# A helical minibinder on the aromatic surface of a cupin domain

The binder covered a patch of loops and neighbouring strands on a cupin type-1 domain-containing protein. Aromatic side chains ran across this surface, beside a glycine-containing stretch of accessible backbone, with charged residues around them. All structures and outcomes described here came from model predictions, not from experiments.

Target sequence: MDKEKLIQEAYLVSHKIEENGNFPNNPIYPLMIYKGAFLIHPDDKIDVIKTVFAQNGYSNAWAGGIFDYHHYHSNTHEVMGVYCGNADVQFGGEHGVCIELDKGDVVVIPAGVAHKRLRASDDFTVLGAYPKGSEYNMKYGKPEERPEADEDIEKVDKPDNDPVYGNSGHLFECWYNQQCKNV

Starting binder, 66 residues: GEREEAFRLLRELESLFRQIRQTDDRKGLEKRSREVQARLSELAEKDEEVFDRYADILRKYRPYIQ

Predicted complex (target, then binder):
Amino acid sequence: MDKEKLIQEAYLVSHKIEENGNFPNNPIYPLMIYKGAFLIHPDDKIDVIKTVFAQNGYSNAWAGGIFDYHHYHSNTHEVMGVYCGNADVQFGGEHGVCIELDKGDVVVIPAGVAHKRLRASDDFTVLGAYPKGSEYNMKYGKPEERPEADEDIEKVDKPDNDPVYGNSGHLFECWYNQQCKNV
Amino acid sequence: GEREEAFRLLRELESLFRQIRQTDDRKGLEKRSREVQARLSELAEKDEEVFDRYADILRKYRPYIQ
Repeated sequence: MDKEKLIQEAYLVSHKIEENGNFPNNPIYPLMIYKGAFLIHPDDKIDVIKTVFAQNGYSNAWAGGIFDYHHYHSNTHEVMGVYCGNADVQFGGEHGVCIELDKGDVVVIPAGVAHKRLRASDDFTVLGAYPKGSEYNMKYGKPEERPEADEDIEKVDKPDNDPVYGNSGHLFECWYNQQCKNV
Repeated sequence: GEREEAFRLLRELESLFRQIRQTDDRKGLEKRSREVQARLSELAEKDEEVFDRYADILRKYRPYIQ
């Protein structure tokens, strides 16, 4: 009867990622990884993730991989759901935090937090989306991006809903209440 | 040298992505694409013009990166 239940209770991993060289990162909101948030069955299409994100106000979606160079968006937060495979991703720039992402994981990336794929399985695929369908910009950690990027990051509003759990979940604990411990 | 190698690989990468987009028999093309990307990633660390062009190609062909 619940064979196709998609959403399950995740194990939260969080990291507050401070400025690192030319990467502003985000001094307020932690990076959040929801380990195992989706139980994706072999017959599920990637659109099951897109639908959950859209129902919670995250749209303008894309499917694909994560770039193998450091990049960030100064004008929006970003959520990614891992549909298939696995990858090692470095957050926060050079010497930043390295996280393994696996099928079913969700990562919520605050505006400004740099990310770079270090390794991925051949089938690694994520569904990315943005609060209110924001059009994202592209920054690479060049000195001339600052301080405009920092100012833009400060102006990005908190999302209204958790990308997975809607009106409950870790977004509220971590970004609204700031009661999420750094790891 | 390395710059000449990088520009050759940039042309090859875009050609590989166009072929991948147009065919169902992708496995050999995807393998070569990964090899080219690995080498270009190294070369782009040393050369800003190579980096800019590499980044533009990957953004344009985002569905086909791995």

The binder's third helix lay along the target's Trp62, Phe67, Tyr69 and Tyr140. Its tail reached target Gly65 and Arg117, and its second helix supplied a salt bridge to target Asp122. Each mutant was made from the best design so far, the incumbent, and compared with it.

## The tail and the helices around it

The Arg62Val/Ile65Val mutant showed far poorer predicted binding. Binder Arg62, late in the third helix, had rested against target Trp62 and Phe67 and hydrogen-bonded to the backbone of Gly65, while Ile65 in the tail had covered target Gly65 and Phe67. The mutant could not be placed reliably. The shorter valines may have failed to reach these partners, though neither substitution was tested alone.

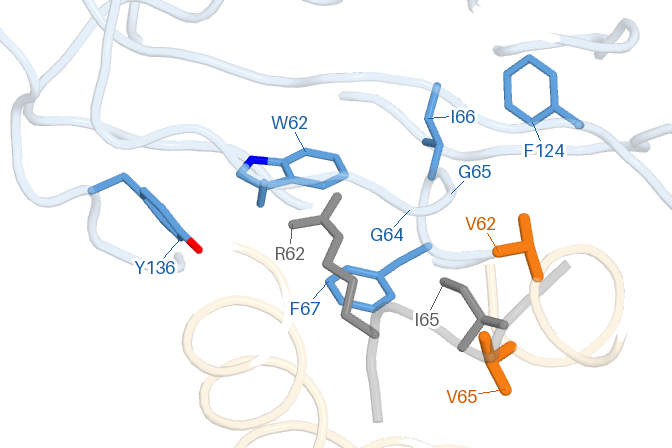
Arg62Val/Ile65Val, with old side chains in gray, new ones in orange, and target residues including Trp62, Gly65 and Phe67 in blue. Here and below, any dashes link polar atoms that lie close in one sampled model; some don't hold up in repeat predictions, and the text doesn't count them.

Gln37Trp underperformed the incumbent in the prediction. Gln37, on the binder's second helix, had only grazed target Asp68 and Arg117, and with tryptophan there the binding mode became uncertain. A large ring probably suited this charged edge less well than a flexible amide.

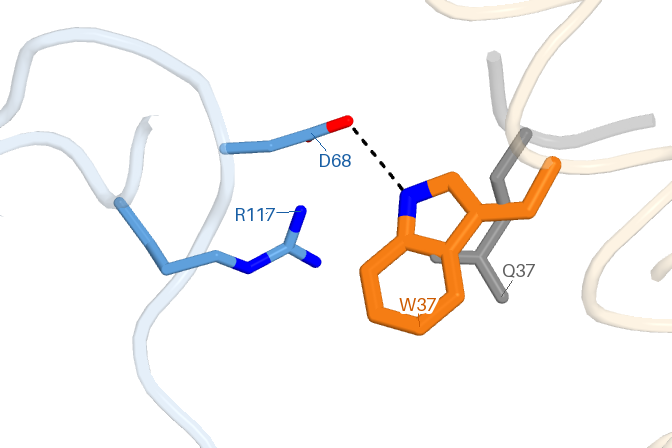
Gln37Trp beside target Asp68 and Arg117.

With Arg59Lys introduced, predicted binding was essentially unchanged. The arginine, on the third helix, had lain against target Phe67 and Met138 and hydrogen-bonded to Tyr140. Lysine kept only the Met138 contact, suggesting that the others added little. The starting design remained the incumbent.

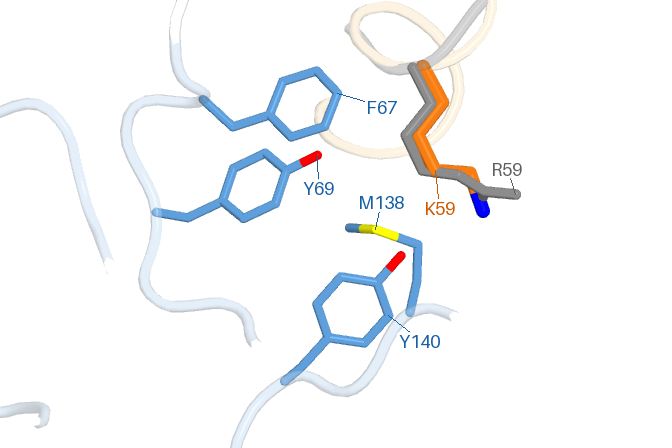
Arg59Lys among target Phe67, Tyr69, Met138 and Tyr140.

The Gln37Lys/Gln66Tyr mutant was predicted to bind more weakly. Gln66, the binder's terminal residue, had hydrogen-bonded through its backbone to target Arg117, which binder Gln37 also brushed. No dependable complex emerged. Repulsion between the lysine and that arginine was plausible, as was a poor fit for tyrosine, but the two could not be separated.

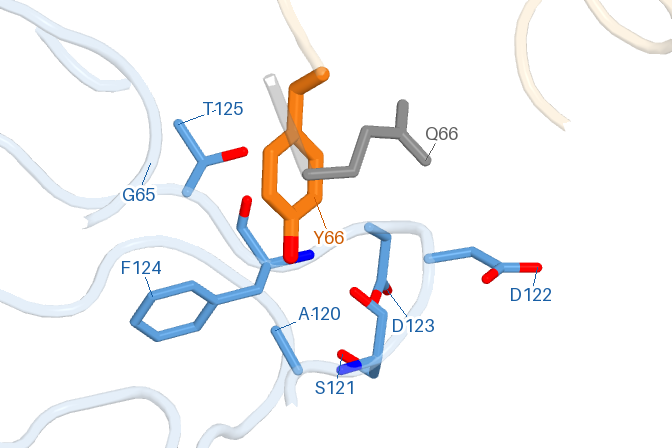
Gln66Tyr, laid onto the earlier design's pose, near target Gly65, Ser121, Asp122 and Phe124.

Ile65Arg fell far below the incumbent in computed binding. It replaced the tail's compact hydrophobic contact with target Gly65 and Phe67 by a long, charged side chain, and the model found no convincing placement. This spot seemed to prefer a nonpolar partner.

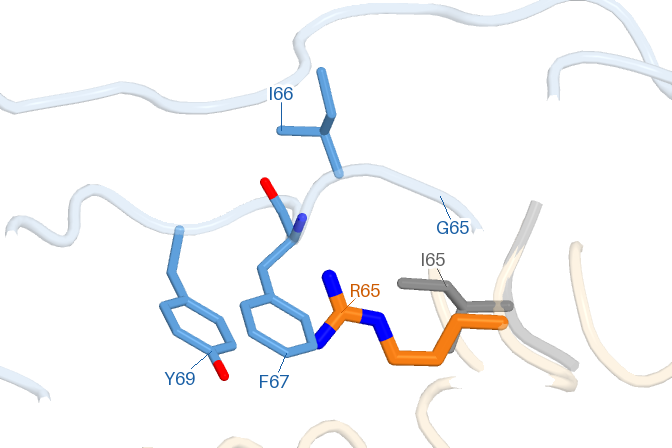
Ile65Arg, superimposed on the earlier design's pose, with target Gly65, Ile66, Phe67 and Tyr69.

When Pro63Gln was introduced, the predicted verdict was a large improvement. Both residues, at the end of the third helix, made only glancing contact with target Ala63 and Gly64. The difference appeared nearby, where binder Ile65 gained a backbone-to-backbone hydrogen bond with target Gly65. Proline restricts the main chain and lacks an amide hydrogen, so glutamine may have let the helix end and tail settle more favorably. This mutant became the incumbent.

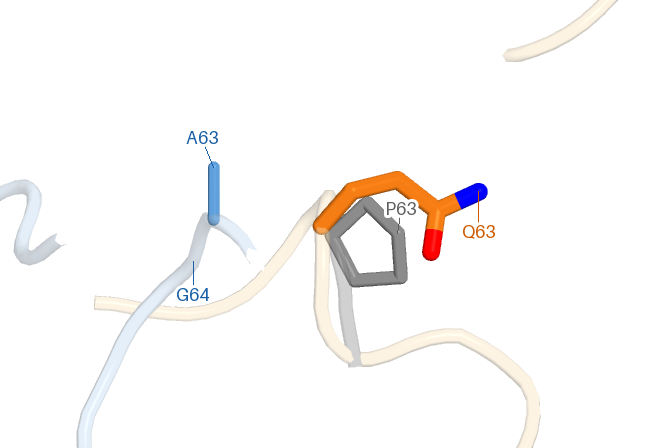
Pro63Gln next to target Ala63 and Gly64.

## The third helix on the aromatic patch

The Leu58Thr/Arg62Lys mutant showed better predicted binding. Binder Leu58 had leaned on target Phe67 and Tyr69; threonine kept the former contact and hydrogen-bonded to the latter, a reasonable pairing for a partly polar tyrosine. Binder Lys62 stayed against target Trp62 and Phe67 but lacked arginine's bond to Gly65. Elsewhere, binder Glu48 came near the like-charged target Glu144. Neither substitution could be credited alone, and both were carried forward.

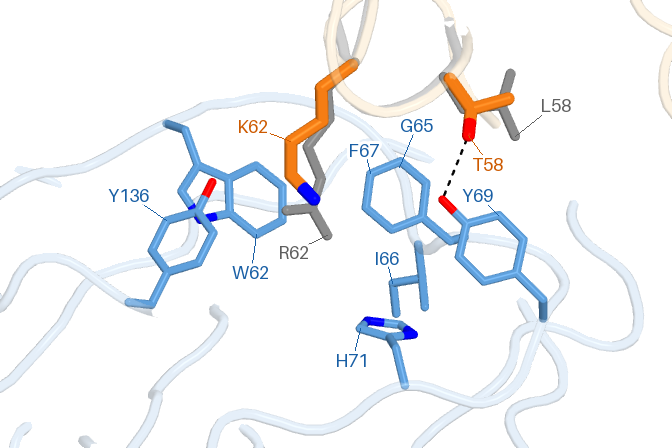
Leu58Thr/Arg62Lys with target residues including Trp62, Gly65, Phe67 and Tyr69.

Against this new incumbent, Ala55Glu was predicted to underperform. Binder Ala55 had sat against target Tyr69 and Tyr140. Glutamate kept those contacts and added a hydrogen bond to Tyr140, while binder Glu48 no longer approached target Glu144. Those changes looked favorable and did not explain the loss, which may have reflected the cost of confining a larger, charged group beside the rings.

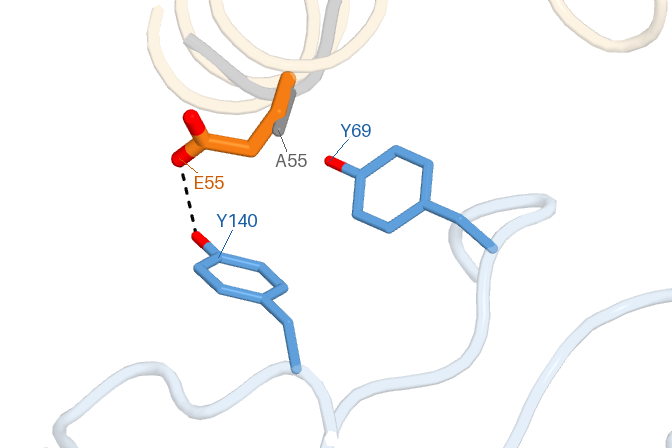
Ala55Glu facing target Tyr69 and Tyr140.

With Gln37Pro/Phe51Ile, the computed verdict was severe impairment. Binder Phe51, early in the third helix, had nestled against target Tyr69 and Tyr140, and the mutant had no trustworthy bound position. Losing that aromatic packing could have been responsible, but so could placing a proline in the second helix, however slight Gln37's contacts had been.

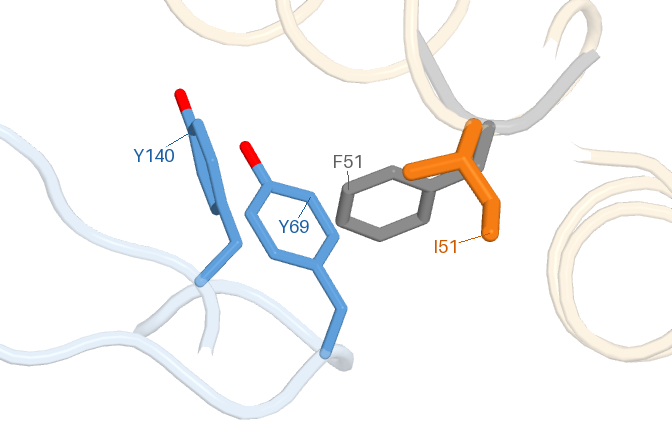
Phe51Ile, laid onto the earlier design's pose, with target Tyr69 and Tyr140.

The Asp52Ala/Thr58Trp mutant showed much weaker modelled binding. Alanine removed the binder carboxylate that had paired with target Lys142, and tryptophan put a large ring where threonine had fitted against target Phe67 and Tyr69. With the resulting complex poorly defined, lost charge pairing and crowding both remained possible causes.

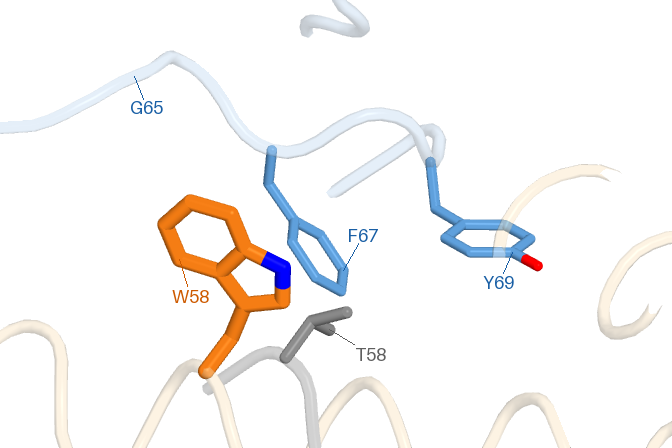
Thr58Trp near target Gly65, Phe67 and Tyr69.

Glu45Asp/Tyr54Arg stood far behind the incumbent in the prediction. Shortening Glu45 on the second helix removed its salt bridge to target Lys116. Binder Tyr54 had hydrogen-bonded to target Asp68 and covered both Asp68 and Tyr69, whereas arginine offered only a salt bridge to Asp68. Binder Arg34 also lost its bridge to target Asp122, and binder Arg59 its contact with target Phe67, suggesting a wider shift of the interface.

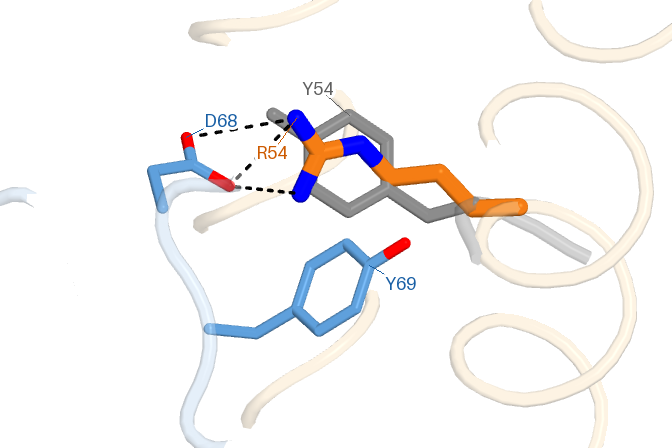
Tyr54Arg beside target Asp68 and Tyr69.

Introducing Lys62His improved predicted binding. Histidine maintained the packing against target Trp62 and Phe67 and restored a hydrogen bond to the Gly65 backbone. The original arginine had made that bond too, so histidine's appeal may have been to supply it from a compact ring suited to aromatic neighbours. His62 was kept in the new incumbent.

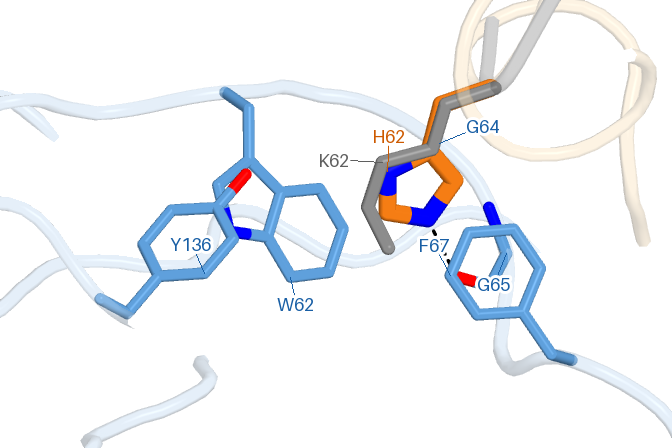
Lys62His among target Trp62, Gly64, Gly65, Phe67 and Tyr136.

## The two ends of the third helix

The Asp52Glu/Ala55Leu mutant showed far poorer computed binding. Binder Glu52 retained the charge but scarcely met target Lys142, losing the salt bridge, while Leu55 still touched target Tyr69 and Tyr140. The bulkier leucine may have held the helix off the surface, or the longer acid may have been poorly aligned.

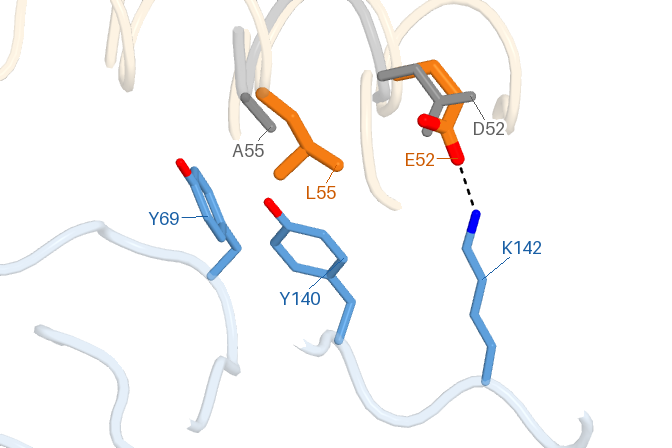
Asp52Glu/Ala55Leu with target Tyr69, Tyr140 and Lys142.

Gln63Ile was modelled as underperforming the incumbent. Contact with target Ala63 and Gly64 stayed marginal, while binder Ile65 gained packing against target Gly65 and binder Gln66 a hydrogen bond to the backbone of target Asp122. The contacts did not account for the decline. Perhaps a β-branched residue, like proline before it, suited this helix end less well than glutamine.

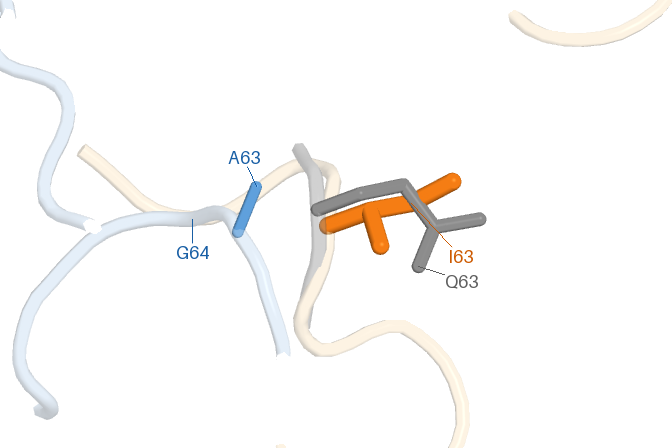
Gln63Ile next to target Ala63 and Gly64.

With Ala55Phe in place, predicted binding was greatly impaired. The ring touched target Tyr69 and Tyr140, as alanine had, and also reached Met138. Taken with the glutamate and leucine mutants, this suggested that the helix needed a small side chain here to approach the tyrosines closely.

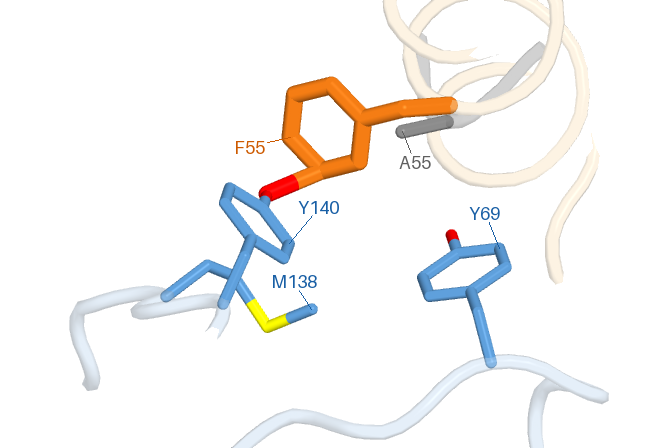
Ala55Phe with target Tyr69, Met138 and Tyr140.

The Ser41Lys/His62Ile mutant was expected to bind far less well. Ser41, on the second helix, had only skimmed target Asp68, and lysine brought a positive charge close to target Lys116. Binder Ile62 still met target Trp62 and Phe67, but its bond to Gly65 now ran between backbones, and binder Ile65 gained contact with that glycine. Charge repulsion, loss of the histidine ring or both could have been at fault.

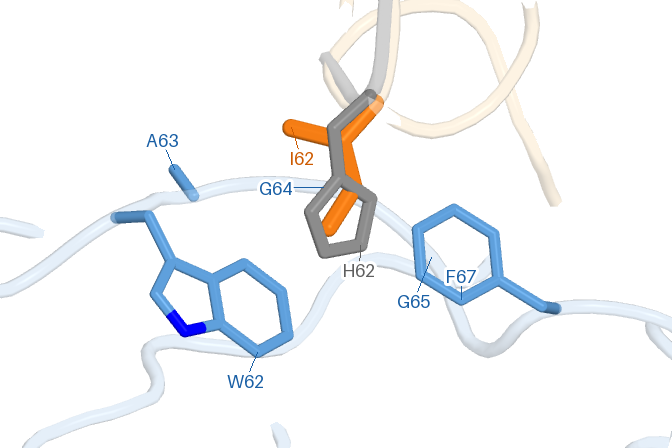
His62Ile among target Trp62, Ala63, Gly64, Gly65 and Phe67.

## The flank at target Met138

Arg59Ile roughly matched the incumbent in predicted binding. Isoleucine preserved the contacts with target Phe67 and Met138 and gave up the hydrogen bond to Tyr140. As with lysine, that bond seemed dispensable, and now so did the positive charge. The incumbent kept its arginine.

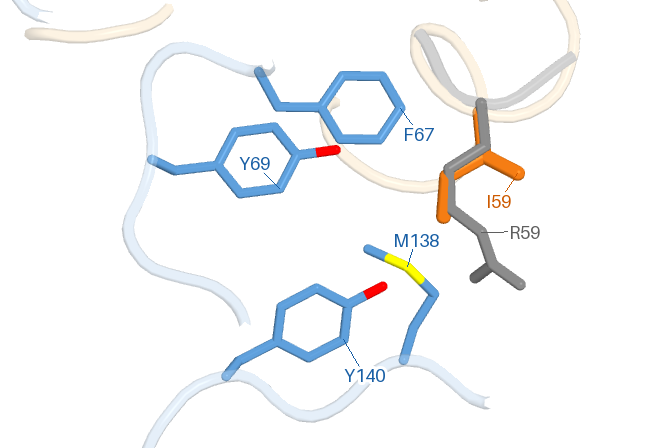
Arg59Ile with target Phe67, Tyr69, Met138 and Tyr140.

For Arg59Tyr, the predicted verdict was impairment. Tyrosine lay against target Phe67 and Met138 and reached Tyr136, while binder Gln66 gained a hydrogen bond to the backbone of target Asp122. The bond to target Tyr140 disappeared, but lysine and isoleucine had lost it harmlessly, so an awkward fit for the rigid ring seemed the likelier cause.

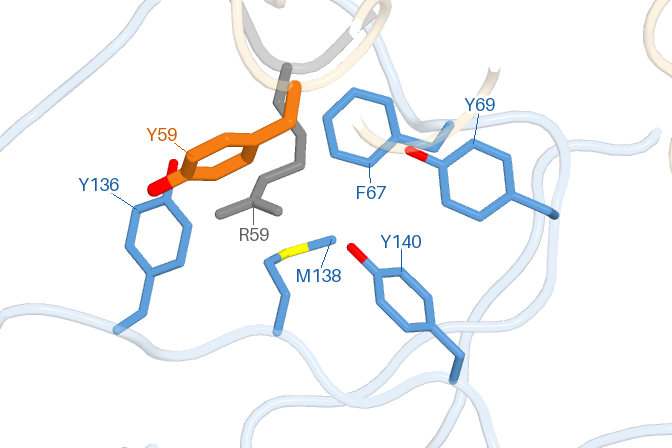
Arg59Tyr among target Phe67, Tyr69, Tyr136, Met138 and Tyr140.

## The interface as a whole

The best design carried Leu58Thr/Arg62His/Pro63Gln and was predicted to bind far better than the start, with a confidently modelled interface.

Final sequence: GEREEAFRLLRELESLFRQIRQTDDRKGLEKRSREVQARLSELAEKDEEVFDRYADITRKYHQYIQ

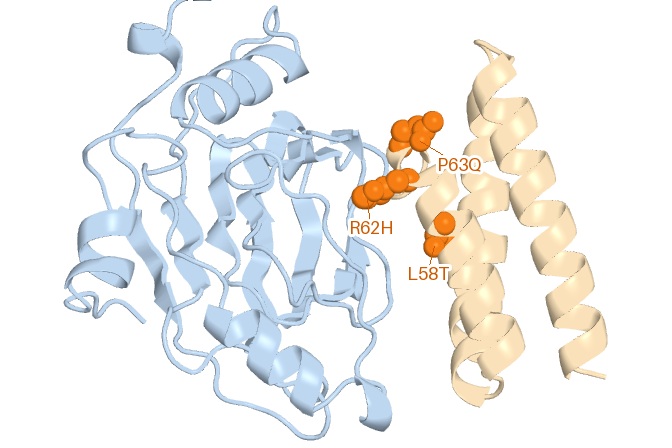
The final complex, with the target in pale blue, the binder in pale orange and side chains that differ from the start as orange spheres.

The predictions favored a third helix lying close along the target's aromatic patch. On the binder, that meant a small alanine at 55 against the tyrosines, a histidine at 62 combining ring packing with a bond to the target backbone, and glutamine over proline or isoleucine at 63. Threonine at 58 did well, though only tested as part of a pair, and the tail preferred hydrophobic Ile65. The binder's aromatic Phe51 and Tyr54 and acidic Asp52 looked worth keeping, on the evidence of double mutants, while its Arg34 and Glu48 paired with target Asp122 and Lys142. Binder position 59 accepted arginine, lysine or isoleucine.

The predictions disfavored larger side chains at binder position 55, arginine at 65, tyrosine at 59 and tryptophan at 37. Less directly, they also argued against bulk at 58, β-branched residues at 62 and a positive charge near target Lys116. On this surface, they appeared to reward a close fit more than added contacts.